# Side-chain replacements in an antibody against a Vibrio helix-turn-helix regulator

The starting design is an antibody Fv that sits against a largely helical surface of a helix-turn-helix transcriptional regulator from Vibrio.

Target sequence: MNNINQPAKTNHQQTVQRLLTYSDVCEITNRSRKTIWAKVQNNSFPRPVKQGNRTVGWRQSDIELWINSNIGGSANA

Starting design: VH: QVQLVQSGAEVKKPGASVKVSCKASGYDIFGSWSHWVRQAPGQGLEWMGYINPGFDNTKYNEKFKGKATMTSDTSASTAYMELSSLRSDDTAVYYCARASLLFPGLLDYWGQGTTVTVSS VL: DIVMTQSPSTLSASVGDRVTITCKASQSIRTFLAWYQQKPGKAPKLLISDASTLQSGVPSRFSGSGSGTEFTLTISSLQPDDFATYFCQQTRSSPYTFGQGTKLEIK

Modelled complex:
Amino acid sequence: MNNINQPAKTNHQQTVQRLLTYSDVCEITNRSRKTIWAKVQNNSFPRPVKQGNRTVGWRQSDIELWINSNIGGSANA
Amino acid sequence: QVQLVQSGAEVKKPGASVKVSCKASGYDIFGSWSHWVRQAPGQGLEWMGYINPGFDNTKYNEKFKGKATMTSDTSASTAYMELSSLRSDDTAVYYCARASLLFPGLLDYWGQGTTVTVSS
Amino acid sequence: DIVMTQSPSTLSASVGDRVTITCKASQSIRTFLAWYQQKPGKAPKLLISDASTLQSGVPSRFSGSGSGTEFTLTISSLQPDDFATYFCQQTRSSPYTFGQGTKLEIK
Repeated sequence: MNNINQPAKTNHQQTVQRLLTYSDVCEITNRSRKTIWAKVQNNSFPRPVKQGNRTVGWRQSDIELWINSNIGGSANA
Repeated sequence: QVQLVQSGAEVKKPGASVKVSCKASGYDIFGSWSHWVRQAPGQGLEWMGYINPGFDNTKYNEKFKGKATMTSDTSASTAYMELSSLRSDDTAVYYCARASLLFPGLLDYWGQGTTVTVSS
Repeated sequence: DIVMTQSPSTLSASVGDRVTITCKASQSIRTFLAWYQQKPGKAPKLLISDASTLQSGVPSRFSGSGSGTEFTLTISSLQPDDFATYFCQQTRSSPYTFGQGTKLEIK
């Protein structure tokens, strides 16, 4: 029980969610690393978490939101 | 409630083809991962491939390239797999399955399976 | 391709026993490992995702552990409903390969 000052959930939701790597994101989107990088630069993909200039990964919630926003009812490009 | 309902059992002769359908309900198959998994009699599970029409994305296990063709009709909420040039060793149960949103290989819902029997 | 190797192939046990099934990956899959249960004539059912996350509705006697290349499924006290075939699957990258299965039989 790590979160005494919060409405407690004593289940697996206290587990820290790991960041999604470039490799993970490329597998999800079926896009090359270069393509994902370009989409980040032009604001068509979520910005990653960084340490200094190095991309560490993406929050799962950010990728989930992006997927839901980009595939709902739209035709394929 | 997510549900995958597959077409019925098929008996085919060698050299024929078969098209198995997988009708999805409770979610939109556009942008979803529709997978196919084979199980030969008394054998384990083999991943065959997936289609995700939302990302214009179809991937095949190399073993099944040229054998299997995966398509979808999003207006009918149905994924299809066609097997061509059937041989007796294509006899198996074929499952469709849906993957989790962030983990395209994680198969959280499965169809009931379609038995394809290839005999002369 | 990432090869998944399960052991044992067959396991005989009695109701109430604690059993462990092992799955090894030919290369690191971090925690991208799922466990499925399959009963005769039925589709597989997802039990555990991400090596250790129990799916909703799965009894708490099931647990998973491991990371990297070695993973275990544990059933702490076997019930009659647990006699089935169990498969691991790597969910790291396509082709999303399965282990060969472990048939859990009543002794």

All structures and binding effects described here are computed rather than measured. Numbering runs sequentially along each chain, following no antibody scheme.

Heavy-chain Phe30, Trp33, Phe55, Leu101, Leu102 and Pro104 cover a mostly hydrophobic patch that includes target Ile28, Trp66, Ile67 and Ile71. Heavy-chain Lys59 forms a salt bridge with target Glu27, while light-chain Arg30 and Asp50 pair with target Asp24 and Arg18, respectively. This design is the first baseline, meaning the best so far, from which the next design is made.

## 1. Heavy-chain D56E

Introduce heavy-chain D56E and what you get is an improvement in predicted binding. In CDR-H2, Asp56 has no stable target contact, whereas Glu56 makes a backbone hydrogen bond to target Asn30. The pose shifts, bringing heavy-chain Phe55 against target Ile28 and Thr29, which may matter more than the longer side chain itself. The replacement is kept.

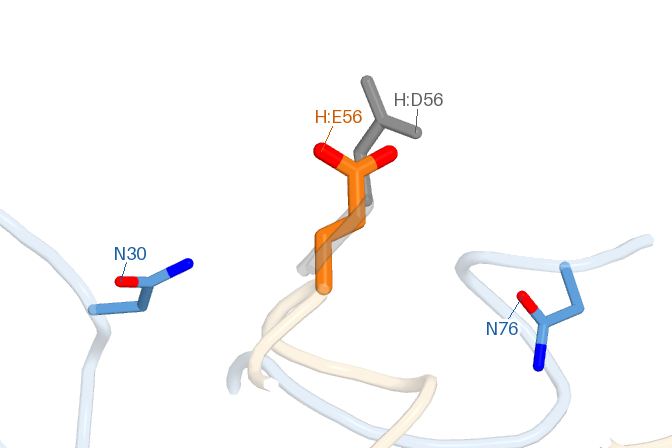
Heavy-chain D56E, with the old side chain in gray, the new one in orange, and target Asn30 and Asn76 in blue. These views use one predicted model apiece and draw its polar contacts as dashes; the discussion ignores those that don't recur across predictions.

## 2. Heavy-chain W33Y and light-chain S49G

In terms of predicted binding, heavy-chain W33Y with light-chain S49G is a step backward from the baseline. In CDR-H1, tryptophan's packing against target Ile28 gives way to a tyrosine hydrogen bond to that residue's backbone. The pose moves, and heavy-chain Phe55 also leaves Ile28. The light-chain framework replacement loses only a glancing contact with target Met1. Poorer hydrophobic coverage is a plausible cause, although the two effects cannot be separated.

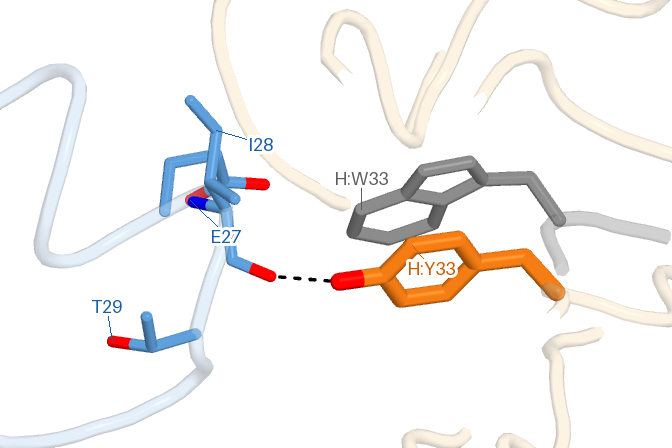
Heavy-chain W33Y beside target Glu27, Ile28 and Thr29.

## 3. Heavy-chain F55W and N57T

Provided heavy-chain F55W and N57T are present, the binder's hold on the target is predicted to loosen greatly. In the baseline CDR-H2, Phe55 nestles among target Ile28, Thr29, Trp66, Ile67 and Ile71, while Asn57 hydrogen-bonds to the backbone of target Glu27. The new design cannot be placed reliably, so its contacts are unknown. Tryptophan may be too bulky, or threonine too short to keep the bond.

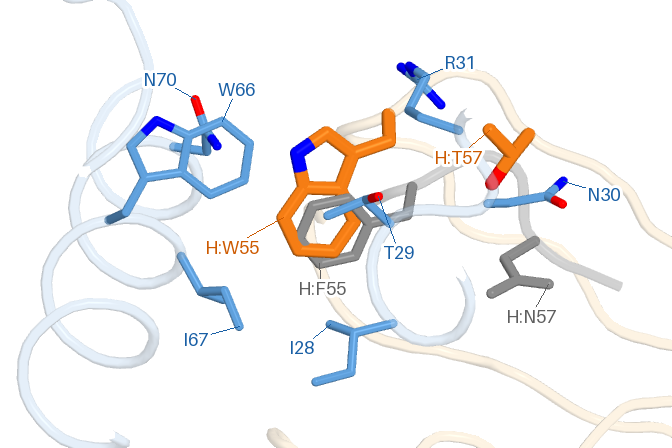
Heavy-chain F55W and N57T, with target residues including Ile28, Asn30, Trp66 and Ile67.

## 4. Heavy-chain G31L and light-chain F32R

Introduce heavy-chain G31L with light-chain F32R and predicted binding improves. In CDR-H1, glycine only grazes target Ile71, whereas leucine lies against both Ile67 and Ile71. In CDR-L1, arginine trades phenylalanine's packing against target Arg18 for a salt bridge to target Asp24, despite Arg18's like charge nearby. The pose also shifts. Either the nonpolar contact or the charge pair could supply the gain, and both replacements are kept.

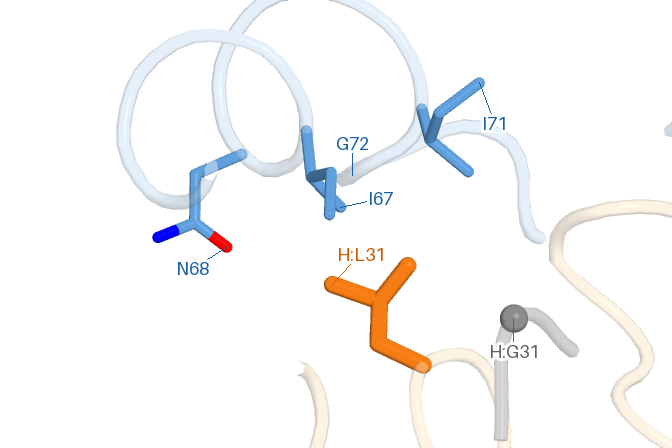
Heavy-chain G31L beside target Ile67, Asn68, Ile71 and Gly72.

## 5. Heavy-chain S100R

For modelled binding, heavy-chain S100R is an improvement over the baseline. Serine at this CDR-H3 position has no lasting target contact, but the longer arginine reaches the target's terminal Ala77. Heavy-chain Tyr50 and Leu101 gain packing against target Glu27 and Ile28, respectively. Together these contacts seem to outweigh losses that include the heavy-chain Lys59 salt bridge, and the replacement is carried forward.

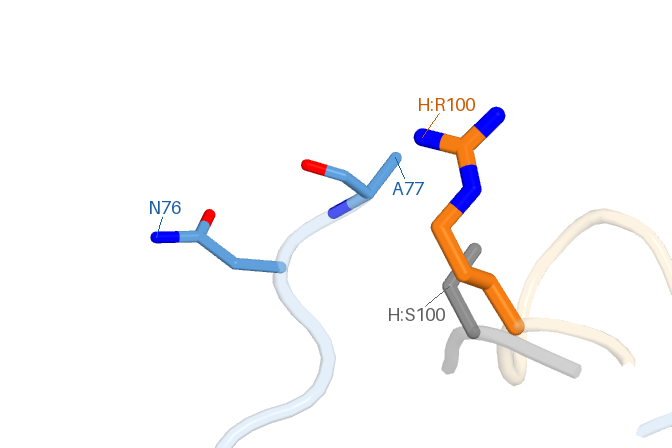
Heavy-chain S100R beside target Asn76 and Ala77.

## 6. Heavy-chain L101Q and F103Y

With heavy-chain L101Q and F103Y present, the binder's hold is expected to loosen. In CDR-H3, Gln101 still touches target Ile67 and hydrogen-bonds to target Asn68, but gives up leucine's contact with Ile28. Heavy-chain Tyr103 hydrogen-bonds to target Gln60, where phenylalanine packs. In the altered pose, the new polar bonds apparently fail to repay the lost packing.

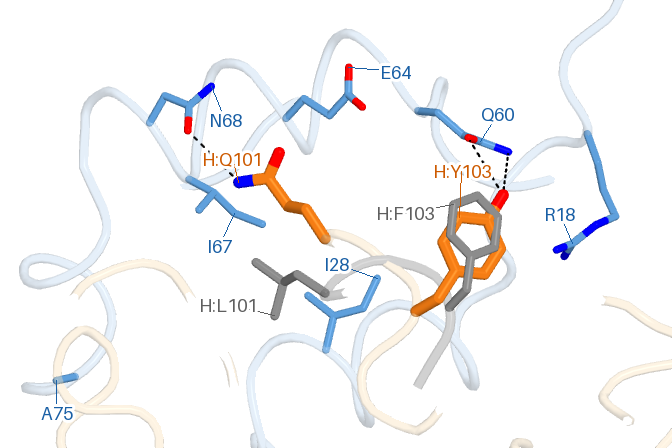
Heavy-chain L101Q and F103Y, with target residues including Ile28, Gln60, Ile67 and Asn68.

## 7. Heavy-chain F103M

Introduce heavy-chain F103M and the result is a decline in predicted binding. Methionine does not maintain the ring's contact with target Gln60. Elsewhere, heavy-chain Leu31 loses packing against target Ile67 and Gly73, as does heavy-chain Tyr50 against target Glu27. The cost may lie in these wider losses rather than at Gln60.

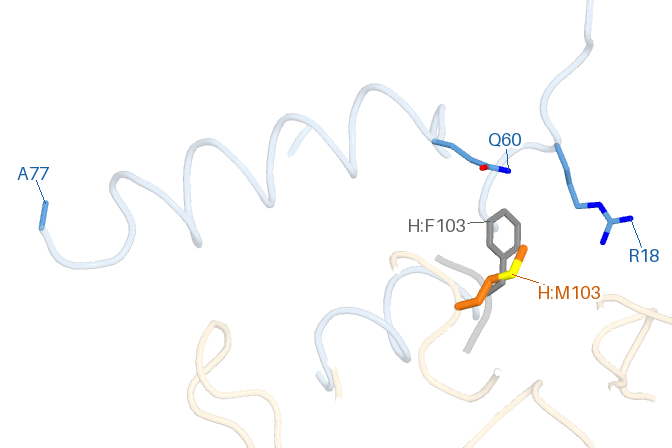
Heavy-chain F103M beside target Arg18, Gln60 and Ala77.

## 8. Heavy-chain R100T

In terms of computed binding, heavy-chain R100T is a step backward. Threonine, like the original serine, has no stable target contact. The Ala77 contact disappears, and heavy-chain Leu101 and Leu102 part from target Ile28 and Glu64, respectively. Both short residues fare worse than arginine, suggesting that its reach helps seat CDR-H3.

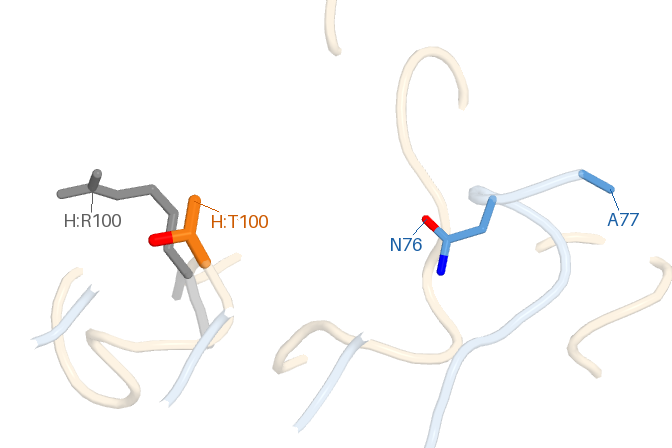
Heavy-chain R100T beside target Asn76 and Ala77.

## 9. Heavy-chain P104R

Provided heavy-chain P104R is present, the modelled hold loosens sharply. Proline rests against target Glu27 and Ile28. Arginine gains a salt bridge to Glu27 but leaves Ile28, and as the pose shifts, heavy-chain Leu31 loses target Ile67 and Gly73. Proline's compact, rigid ring may support a CDR-H3 shape worth more than the added charge pair.

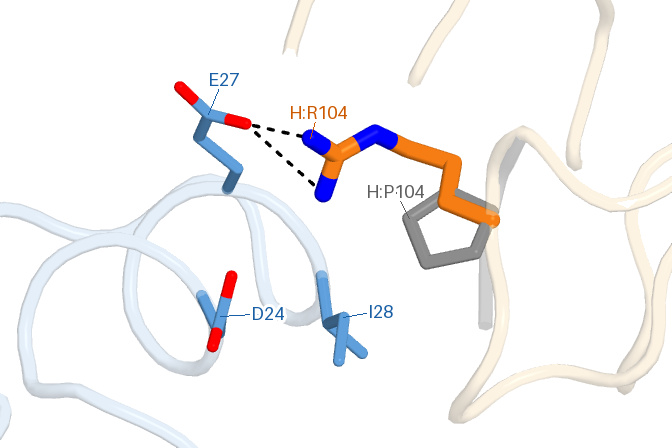
Heavy-chain P104R beside target Asp24, Glu27 and Ile28, with the old binder superposed on the new pose.

## 10. Heavy-chain N52Q

Introduce heavy-chain N52Q and what you get is better predicted binding. Neither amide at this CDR-H2 position contacts the target consistently, although heavy-chain Phe30 gains packing against target Ile71. The effect may be indirect, as the residue's own contacts do not explain it. This design becomes the baseline.

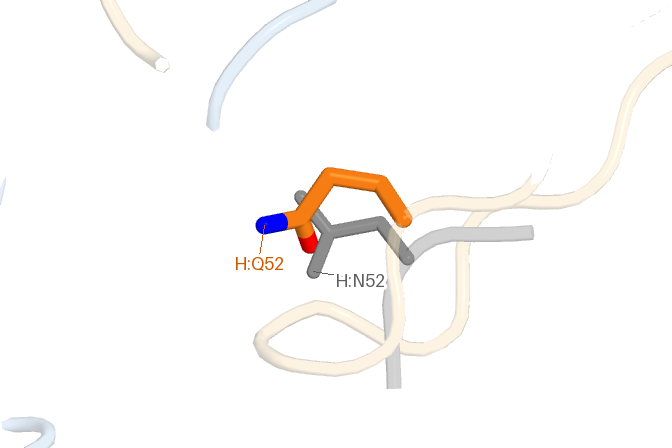
Heavy-chain N52Q, with no target residue near enough to be drawn.

## 11. Heavy-chain P104F and light-chain T53R

For predicted binding, heavy-chain P104F with light-chain T53R is a step back from the baseline. Phenylalanine touches target Leu20, Asp24, Glu27 and Ile28, where proline now touches only Glu27. However, the pose moves, separating heavy-chain Phe55 from target Ile67 and heavy-chain Leu102 from target Leu20. Light-chain position 53, in CDR-L2, has no lasting contact in either form. The result fits a structural role for proline without isolating it.

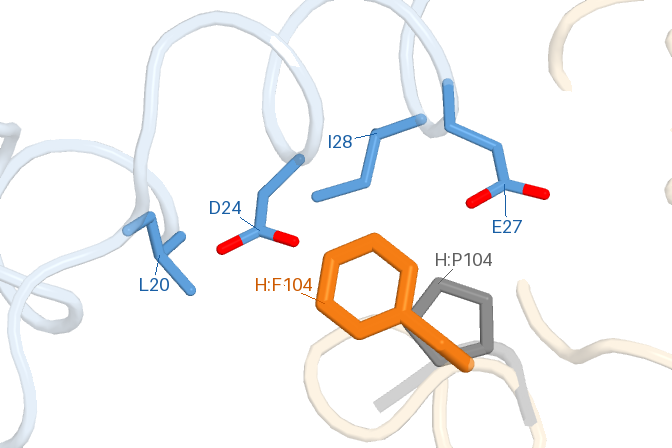
Heavy-chain P104F beside target Leu20, Asp24, Glu27 and Ile28.

## 12. Heavy-chain E56D

With heavy-chain E56D present, the binder's hold is predicted to stay about the same. Both residues make the backbone hydrogen bond to target Asn30, so glutamate's extra length appears unnecessary in this background, despite its advantage in design 1. The baseline keeps glutamate.

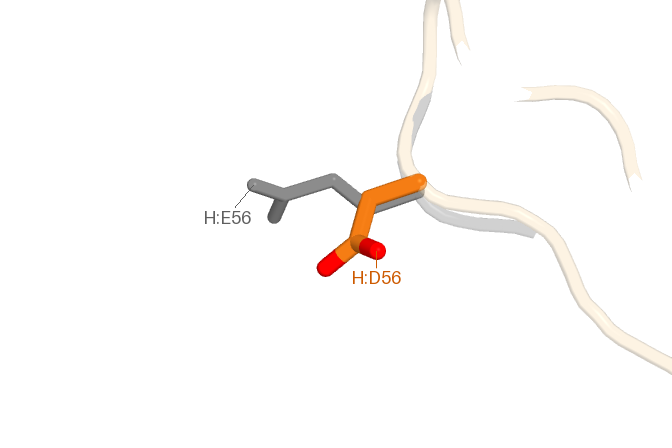
Heavy-chain E56D, with no target residue near enough to be drawn.

## 13. Heavy-chain F103S

Introduce heavy-chain F103S and there is no appreciable shift in predicted binding. Serine gives up the contact with target Gln60, and light-chain Arg92 loses its hydrogen bond to target Ser23. Heavy-chain Leu102 gains packing against target Ile28, perhaps compensating. The ring thus seems dispensable, although it stays in the baseline.

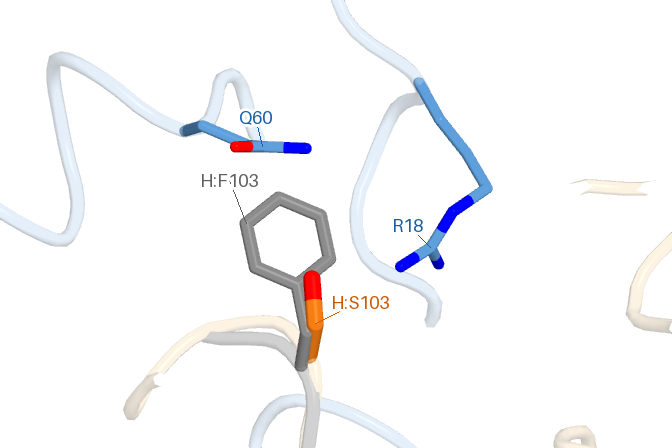
Heavy-chain F103S beside target Arg18 and Gln60.

## 14. Heavy-chain L31Y and F103R

In terms of modelled binding, heavy-chain L31Y with F103R is a step backward. Tyrosine keeps leucine's contacts with target Ile67 and Ile71, while arginine loses target Gln60 and the pose changes. Since serine sheds the same contact harmlessly, the contacts leave this decline unexplained. Tyrosine's bulk or arginine's charge could contribute.

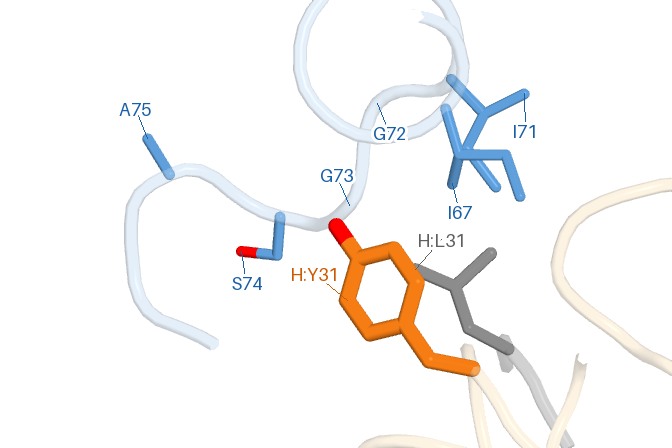
Heavy-chain L31Y, with target residues including Ile67, Ile71 and Gly72.

## 15. Heavy-chain L31E

Provided heavy-chain L31E is present, the predicted hold is essentially unchanged. Glutamate keeps target Ile71 but loses Ile67. Heavy-chain Phe55 leaves target Ile28, and light-chain Arg92 loses its bond to target Ser23. These losses may be offset at target Gly72, which gains packing from heavy-chain Phe30 and a backbone hydrogen bond with heavy-chain Gly54. Leucine is retained.

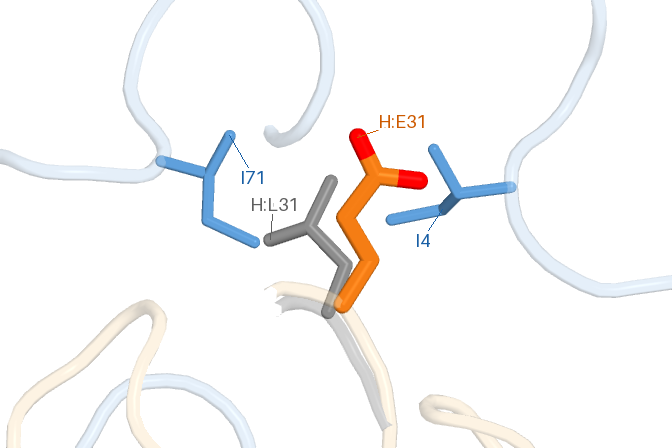
Heavy-chain L31E beside target Ile4 and Ile71, with the old binder superposed on the new pose.

## The final design and what the predictions favor

The best design overall is design 10, which carries heavy-chain G31L, N52Q, D56E and S100R with light-chain F32R. It is predicted to bind far better than the start, and its interface is modelled with confidence.

Final design: VH: QVQLVQSGAEVKKPGASVKVSCKASGYDIFLSWSHWVRQAPGQGLEWMGYIQPGFENTKYNEKFKGKATMTSDTSASTAYMELSSLRSDDTAVYYCARARLLFPGLLDYWGQGTTVTVSS VL: DIVMTQSPSTLSASVGDRVTITCKASQSIRTRLAWYQQKPGKAPKLLISDASTLQSGVPSRFSGSGSGTEFTLTISSLQPDDFATYFCQQTRSSPYTFGQGTKLEIK

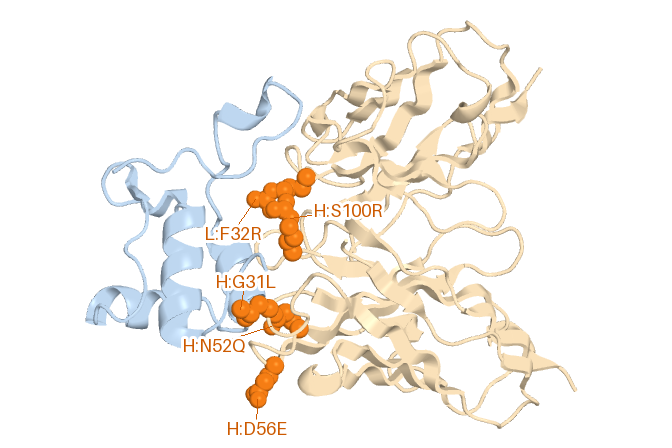
The whole final complex, with the target in pale blue, the binder in pale orange and side chains that differ from the start as orange spheres.

The predictions favor hydrophobic coverage of target Ile28, Trp66, Ile67 and Ile71, supplied by aromatic heavy-chain Trp33 and Phe55 and aliphatic heavy-chain Leu101. On the same chain they favor a long arginine at 100, a compact proline at 104 and, for unclear reasons, glutamine at 52. Polar partners complete the interface: light-chain Arg32 and Asp50 complement target Asp24 and Arg18, while heavy-chain Tyr50 and light-chain Tyr96 hydrogen-bond to target Glu27.

There is latitude in the heavy chain, where position 31 accepts leucine or glutamate, 56 either acidic residue, and 103 phenylalanine or serine, though methionine fares worse. The predictions disfavor designs that trade heavy-chain packing on target Ile28 for side-chain polarity, shorten heavy-chain Arg100, pair heavy-chain F55W with N57T, or put a bulky residue in place of heavy-chain Pro104, even one that makes new contacts of its own.